Replacements in a minibinder against a TonB family protein

The site on this TonB family protein from Rufibacter immobilis poses a mixed chemical problem. An exposed strand edge offers backbone hydrogen bonds, a neighbouring helix offers nonpolar surface, and lysines and arginines border both. A 77-residue minibinder has to suit all of these at once. No binder here has been made or tested, and all structures and binding effects are computed.

Target sequence: MYYKYTKVNNKTEGEAIGYYANGQVKRQETYKDGELVTGACFAEDGSSIKYFSHFTHPDFPGGTAILMKLVSSNFKLPAEAIQRGVSGVTVVGFNVTKNGDVEDIRFLKSVHPSLDTEALRVVNLLPKFTPATEEGNPIDFTYSLPIRVKLNKPSHQKPNHLDRTSFRR

Starting binder: MKKKFNKNVLKAAIPDESSGILFLFIPYDGDDEEYDEDKGFDLLVEALKKYSIEELLEIDDEELDEIFEYVKEKLKQ

The starting design, our first baseline, pairs its second strand with the target through Leu22, Leu24 and Ile26. Its Asp61 and Asp65 form salt bridges with the target's Arg148 and Lys150.

Should asparagine in place of Pro15, leucine in place of Phe25, phenylalanine in place of Ile59 and proline in place of Asp61 be adopted, the target is predicted to be held far more weakly. No reliable pose emerges. Proline cannot keep Asp61's salt bridge to the target's Arg148, a plausible cost, but the replacements cannot be judged separately.

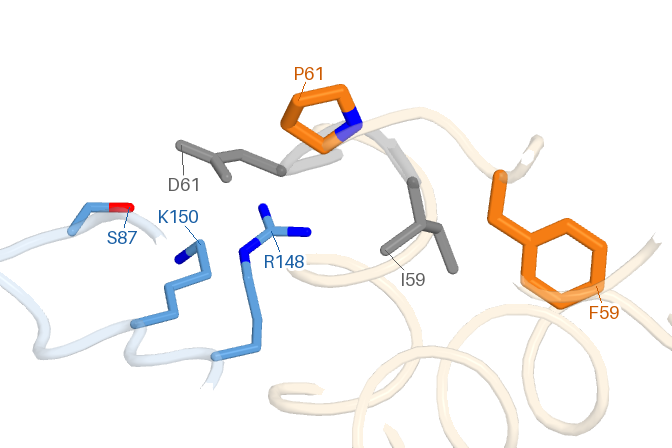
Proline 61 and phenylalanine 59 laid onto the earlier pose near target Ser87, Arg148 and Lys150, with old side chains gray, new ones orange and target residues blue. These views use one predicted model apiece and draw its polar contacts as dashes; a bond that most other predictions lack is treated as absent in the text.

The candidate with glutamate in place of Asp38 is annotated as affinity-preserving in the prediction. This first-helix aspartate only grazes the target's Lys69, and the longer acid finds no lasting partner as the pose shifts. The baseline stays.

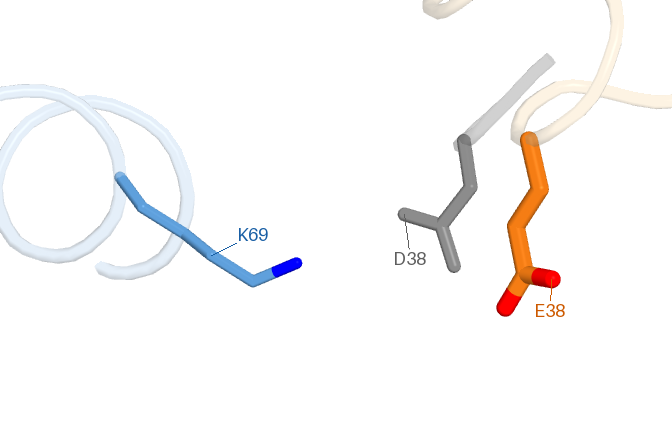
Glutamate in place of Asp38, with target Lys69.

The candidate with phenylalanine in place of Leu22 is predicted to show weaker binding than the baseline. Leucine rests against the target's Ser72, Phe75 and Ile147 while its backbone pairs with Pro146 and Arg148. The rigid ring may fit poorly there, though the resulting pose is too uncertain to tell.

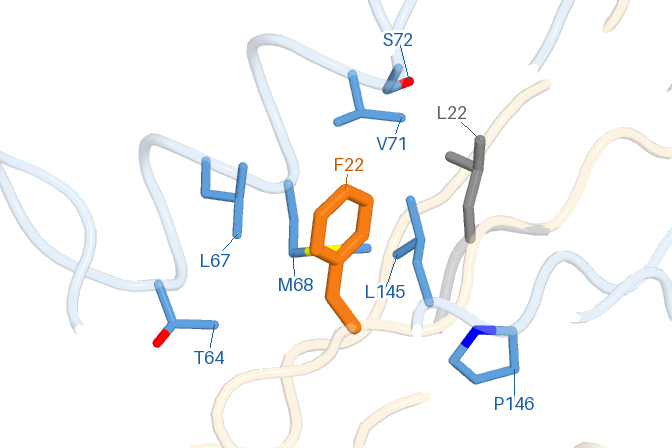
Phenylalanine in place of Leu22, laid onto the earlier pose near target Met68, Val71, Ser72 and Pro146.

With serine in place of Ala13, the predicted strength of binding shrinks. This first-strand alanine lies against the target's Met68, and the variant has no dependable pose. A hydroxyl is probably a poor partner for that nonpolar side chain.

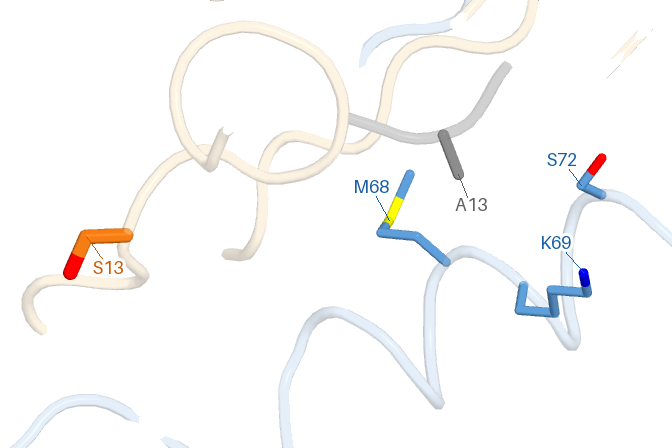
Serine in place of Ala13, laid onto the earlier pose near target Met68, Lys69 and Ser72.

Should tyrosine in place of Phe68 be adopted, the target is expected to be held far more tightly. Neither ring, in the binder's third helix, makes steady contact with the target, so local contacts do not explain the gain. The pose shifts, bringing Pro15 onto the target's Met68 and Ile21 onto its Thr64 and Leu67. This candidate becomes the baseline.

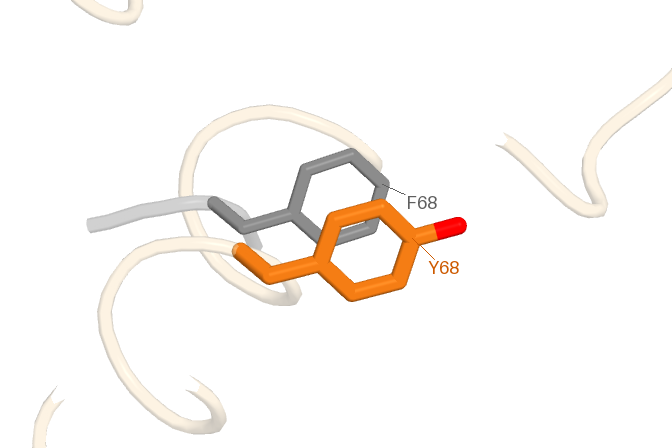
Tyrosine in place of Phe68, with no target residue near enough to draw.

The candidate with valine in place of Phe25 is annotated as strongly affinity-lowering in the model. In the current baseline's pose, Phe25 covers the target's Ser72, Phe75, Leu77 and Ile147. Valine keeps the backbone bonds to Arg148 and Lys150 but reaches only Phe75, which suggests that strand pairing cannot make up for lost packing.

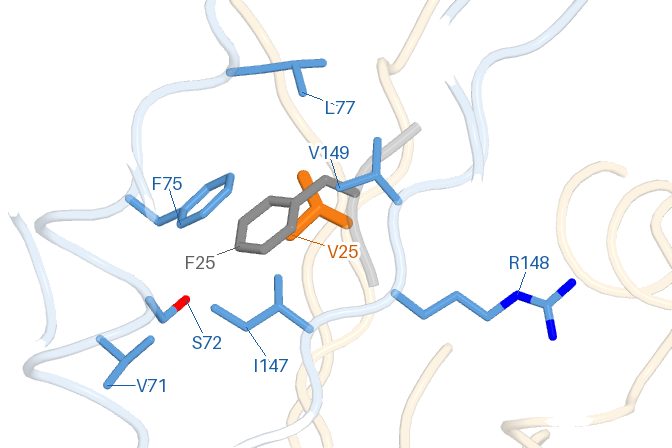
Valine in place of Phe25, with target Ser72, Phe75, Leu77 and Ile147.

The candidate with tyrosine in place of Ala13, asparagine in place of Ser18, methionine in place of Leu57 and leucine in place of Asp65 is expected to bind far more weakly than the baseline. No trustworthy pose is found. Asp65's salt bridge to the target's Lys150 is necessarily lost, and tyrosine may crowd its Met68, but neither effect is isolated.

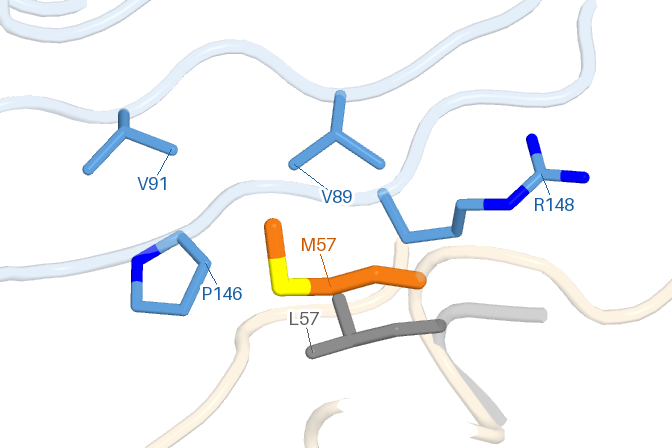
Methionine in place of Leu57, with target Val89, Pro146 and Arg148.

With phenylalanine in place of Ile26, the computed strength of binding shrinks. Isoleucine here touches the target's Lys150, whereas the ring reaches Phe75, Leu77 and Val149. The pose moves, however, and the binder's Val9, Lys11 and Pro15 lose contacts, so the local gain may come at their expense.

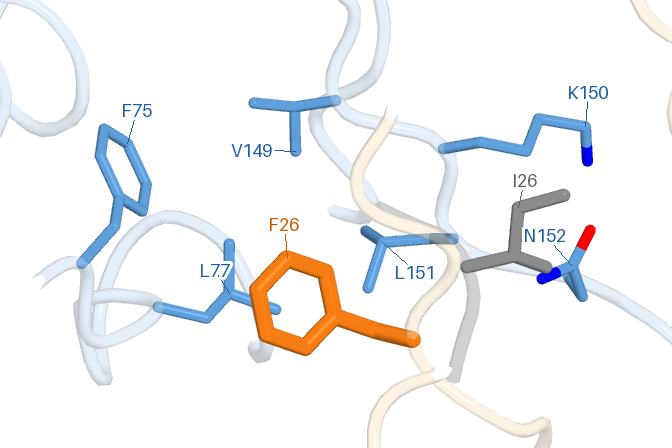
Phenylalanine in place of Ile26, the old binder laid onto the new pose, with target Phe75, Leu77, Val149 and Lys150.

Should valine in place of Ile26 be adopted, the target is predicted to be held more tightly. Valine touches the target's Leu151 and makes backbone bonds with Lys150 and Asn152, while Pro15 returns to Thr64 and Ala65. A small, beta-branched side chain favors strand geometry and perhaps lets the backbones settle together. This is the new baseline.

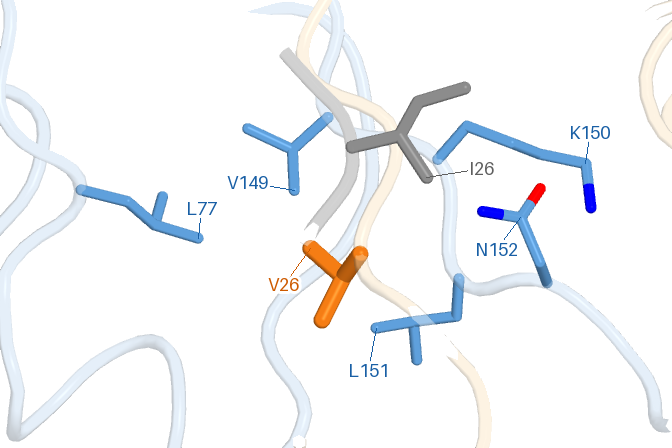
Valine in place of Ile26, with target Lys150, Leu151 and Asn152.

The candidate with phenylalanine in place of Pro15, lysine in place of Glu17, glutamate in place of Ser18 and glutamate in place of Ala47 is annotated as affinity-enhancing in the prediction. Phe15 spreads across the target's Thr64, Leu67, Met68 and Tyr143, a more nonpolar patch than proline covered. Lys17 settles on the target's His57, Glu18 gives up serine's backbone bond to Tyr143, and Glu47 makes no steady contact. The pairing also slips by two residues, so that Leu22 now bonds with the target's Ser144. The ring is a tempting explanation, but credit belongs to the group, which is carried forward as the baseline.

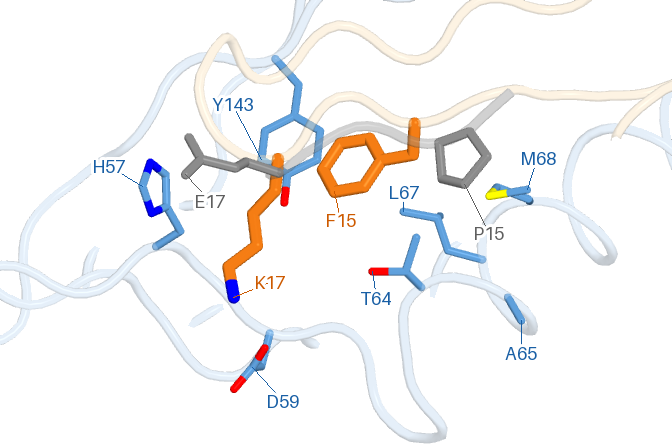
Phenylalanine in place of Pro15 and lysine in place of Glu17, with target His57, Thr64, Leu67, Met68 and Tyr143.

The candidate with methionine in place of Ile21 is predicted to show weaker binding than the baseline. Isoleucine sits on the target's Pro146, while the flexible methionine merely brushes Ser144. Further along, the binder's Tyr28 loses Gly85 and Val86, hinting that the branched residue steadies the whole strand.

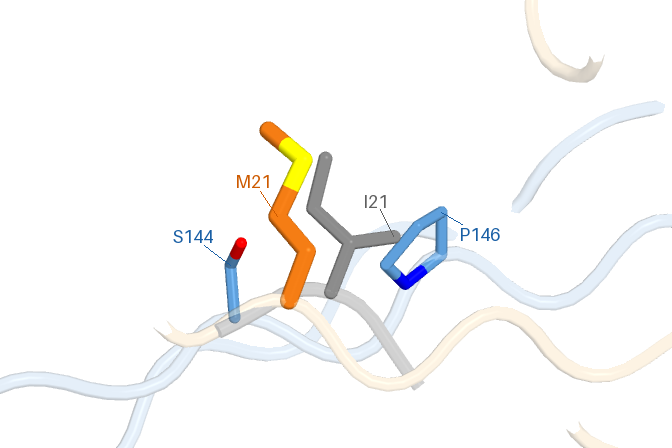
Methionine in place of Ile21, with target Ser144 and Pro146.

With proline in place of Leu22, leucine in place of Pro27, alanine in place of Glu47 and serine in place of Asp60, the modelled strength of binding shrinks. Proline has no amide hydrogen, and the pairing of position 22 with the target's Ser144 disappears, along with its packing on Leu67 and Val71. Leu27 gains contact with Lys150, and positions 47 and 60 remain peripheral. Proline is the likeliest cause, though it is not tried alone.

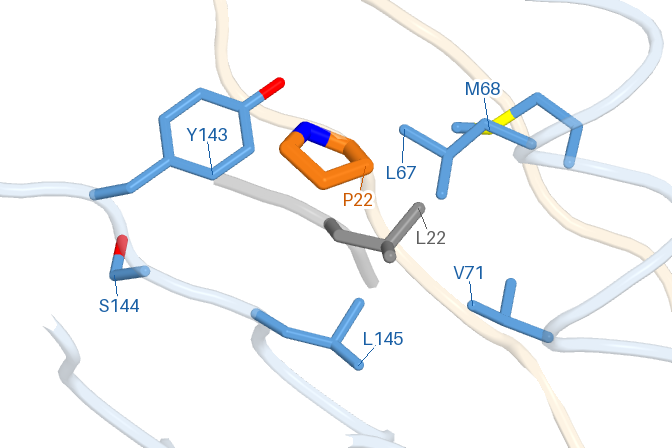
Proline in place of Leu22, with target Leu67, Val71, Ser144 and Leu145.

Should valine in place of Ile14, aspartate in place of Leu22, aspartate in place of Phe23 and leucine in place of Glu66 be adopted, the target is expected to be held far more weakly. The pose is unresolved. Ile14 and Glu66 hardly meet the target, but Leu22 nestles among its Leu67, Val71 and Leu145, and Phe23 lies over Pro146 and Arg148. Burying carboxylates there is probably costly.

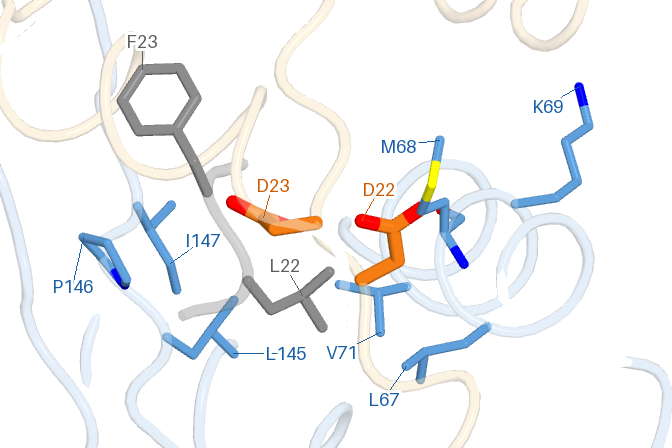
Aspartates in place of Leu22 and Phe23, laid onto the earlier pose near target Leu67, Val71, Leu145 and Pro146.

The candidate with phenylalanine in place of Leu22, now on the current baseline, is annotated as strongly affinity-lowering in the model. The ring keeps the target's Leu67, Leu145 and Ser144 but misses Val71, and the binder's Val26 and Tyr28 lose packing. As before, shape seems to matter beyond hydrophobicity.

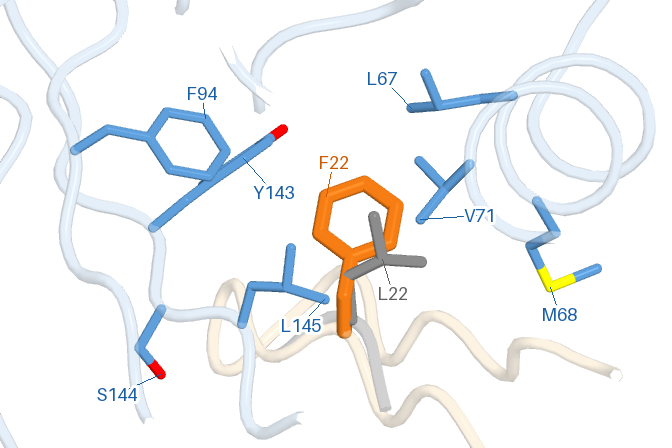
Phenylalanine in place of Leu22, with target Leu67, Val71, Ser144 and Leu145.

The candidate with phenylalanine in place of Val26 is expected to bind far more weakly than the baseline. The backbone bonds survive, as does contact with the target's Phe75 and Leu77, but Val149 is lost and the binder's Tyr28 leaves Gly85 and Val86. The extra bulk may prop up this end of the strand.

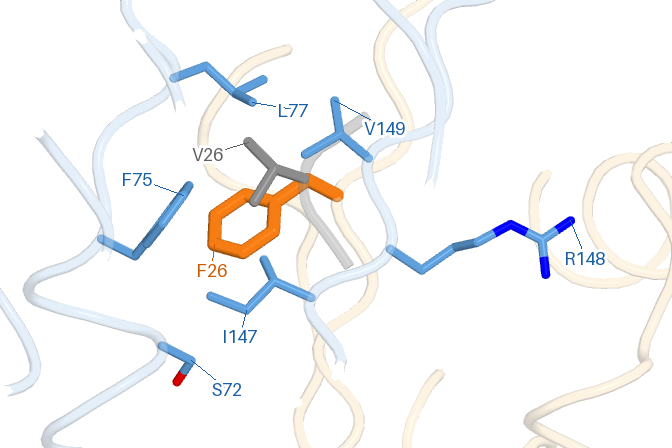
Phenylalanine in place of Val26, with target Phe75, Leu77 and Val149.

The best design overall carries Phe15, Lys17, Glu18, Val26, Glu47 and Tyr68. It has a confidently modelled interface and is predicted to bind far better than the start.

Final binder: MKKKFNKNVLKAAIFDKESGILFLFVPYDGDDEEYDEDKGFDLLVEELKKYSIEELLEIDDEELDEIYEYVKEKLKQ

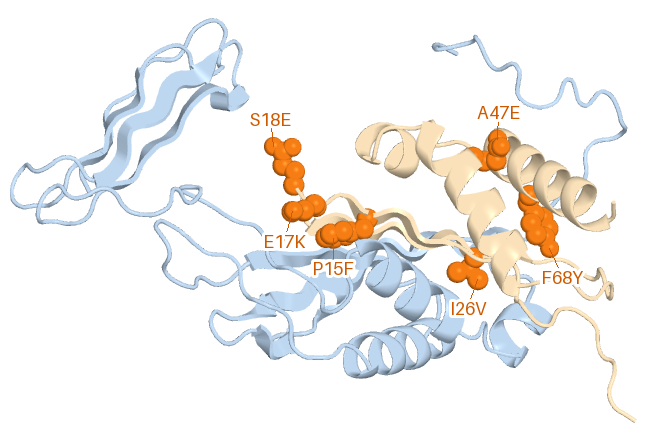
The final complex, with the target pale blue, the binder pale orange and side chains that differ from the start as orange spheres.

The predictions favor an unbroken binder strand paired along the target from Ser144 to Asn152, with well-fitted nonpolar side chains. That means leucine at 22 against Leu67, Val71 and Leu145, leucine at 24 against Phe75 and Ile147, and a compact valine at 26 against Leu77 and Val149. Tyr28 covers Ile82, Val86 and Leu151, while Ile21 and Phe23 lie over Pro146.

Around the strand, the favored design sets Ala13, Phe15 and Phe41 against the target's Met68, and the acidic Asp38, Asp61 and Asp65 opposite its Lys69, Arg148 and Lys150. Tyrosine is preferred at binder position 68, and in the final pose it touches Asn152.

The models disfavor phenylalanine at 22 or 26, methionine at 21 and serine at 13, as well as valine at 25 in the earlier pose. On the weaker evidence of grouped replacements, they also argue against proline or acids in the core of the paired strand, and against giving up Asp61 or Asp65.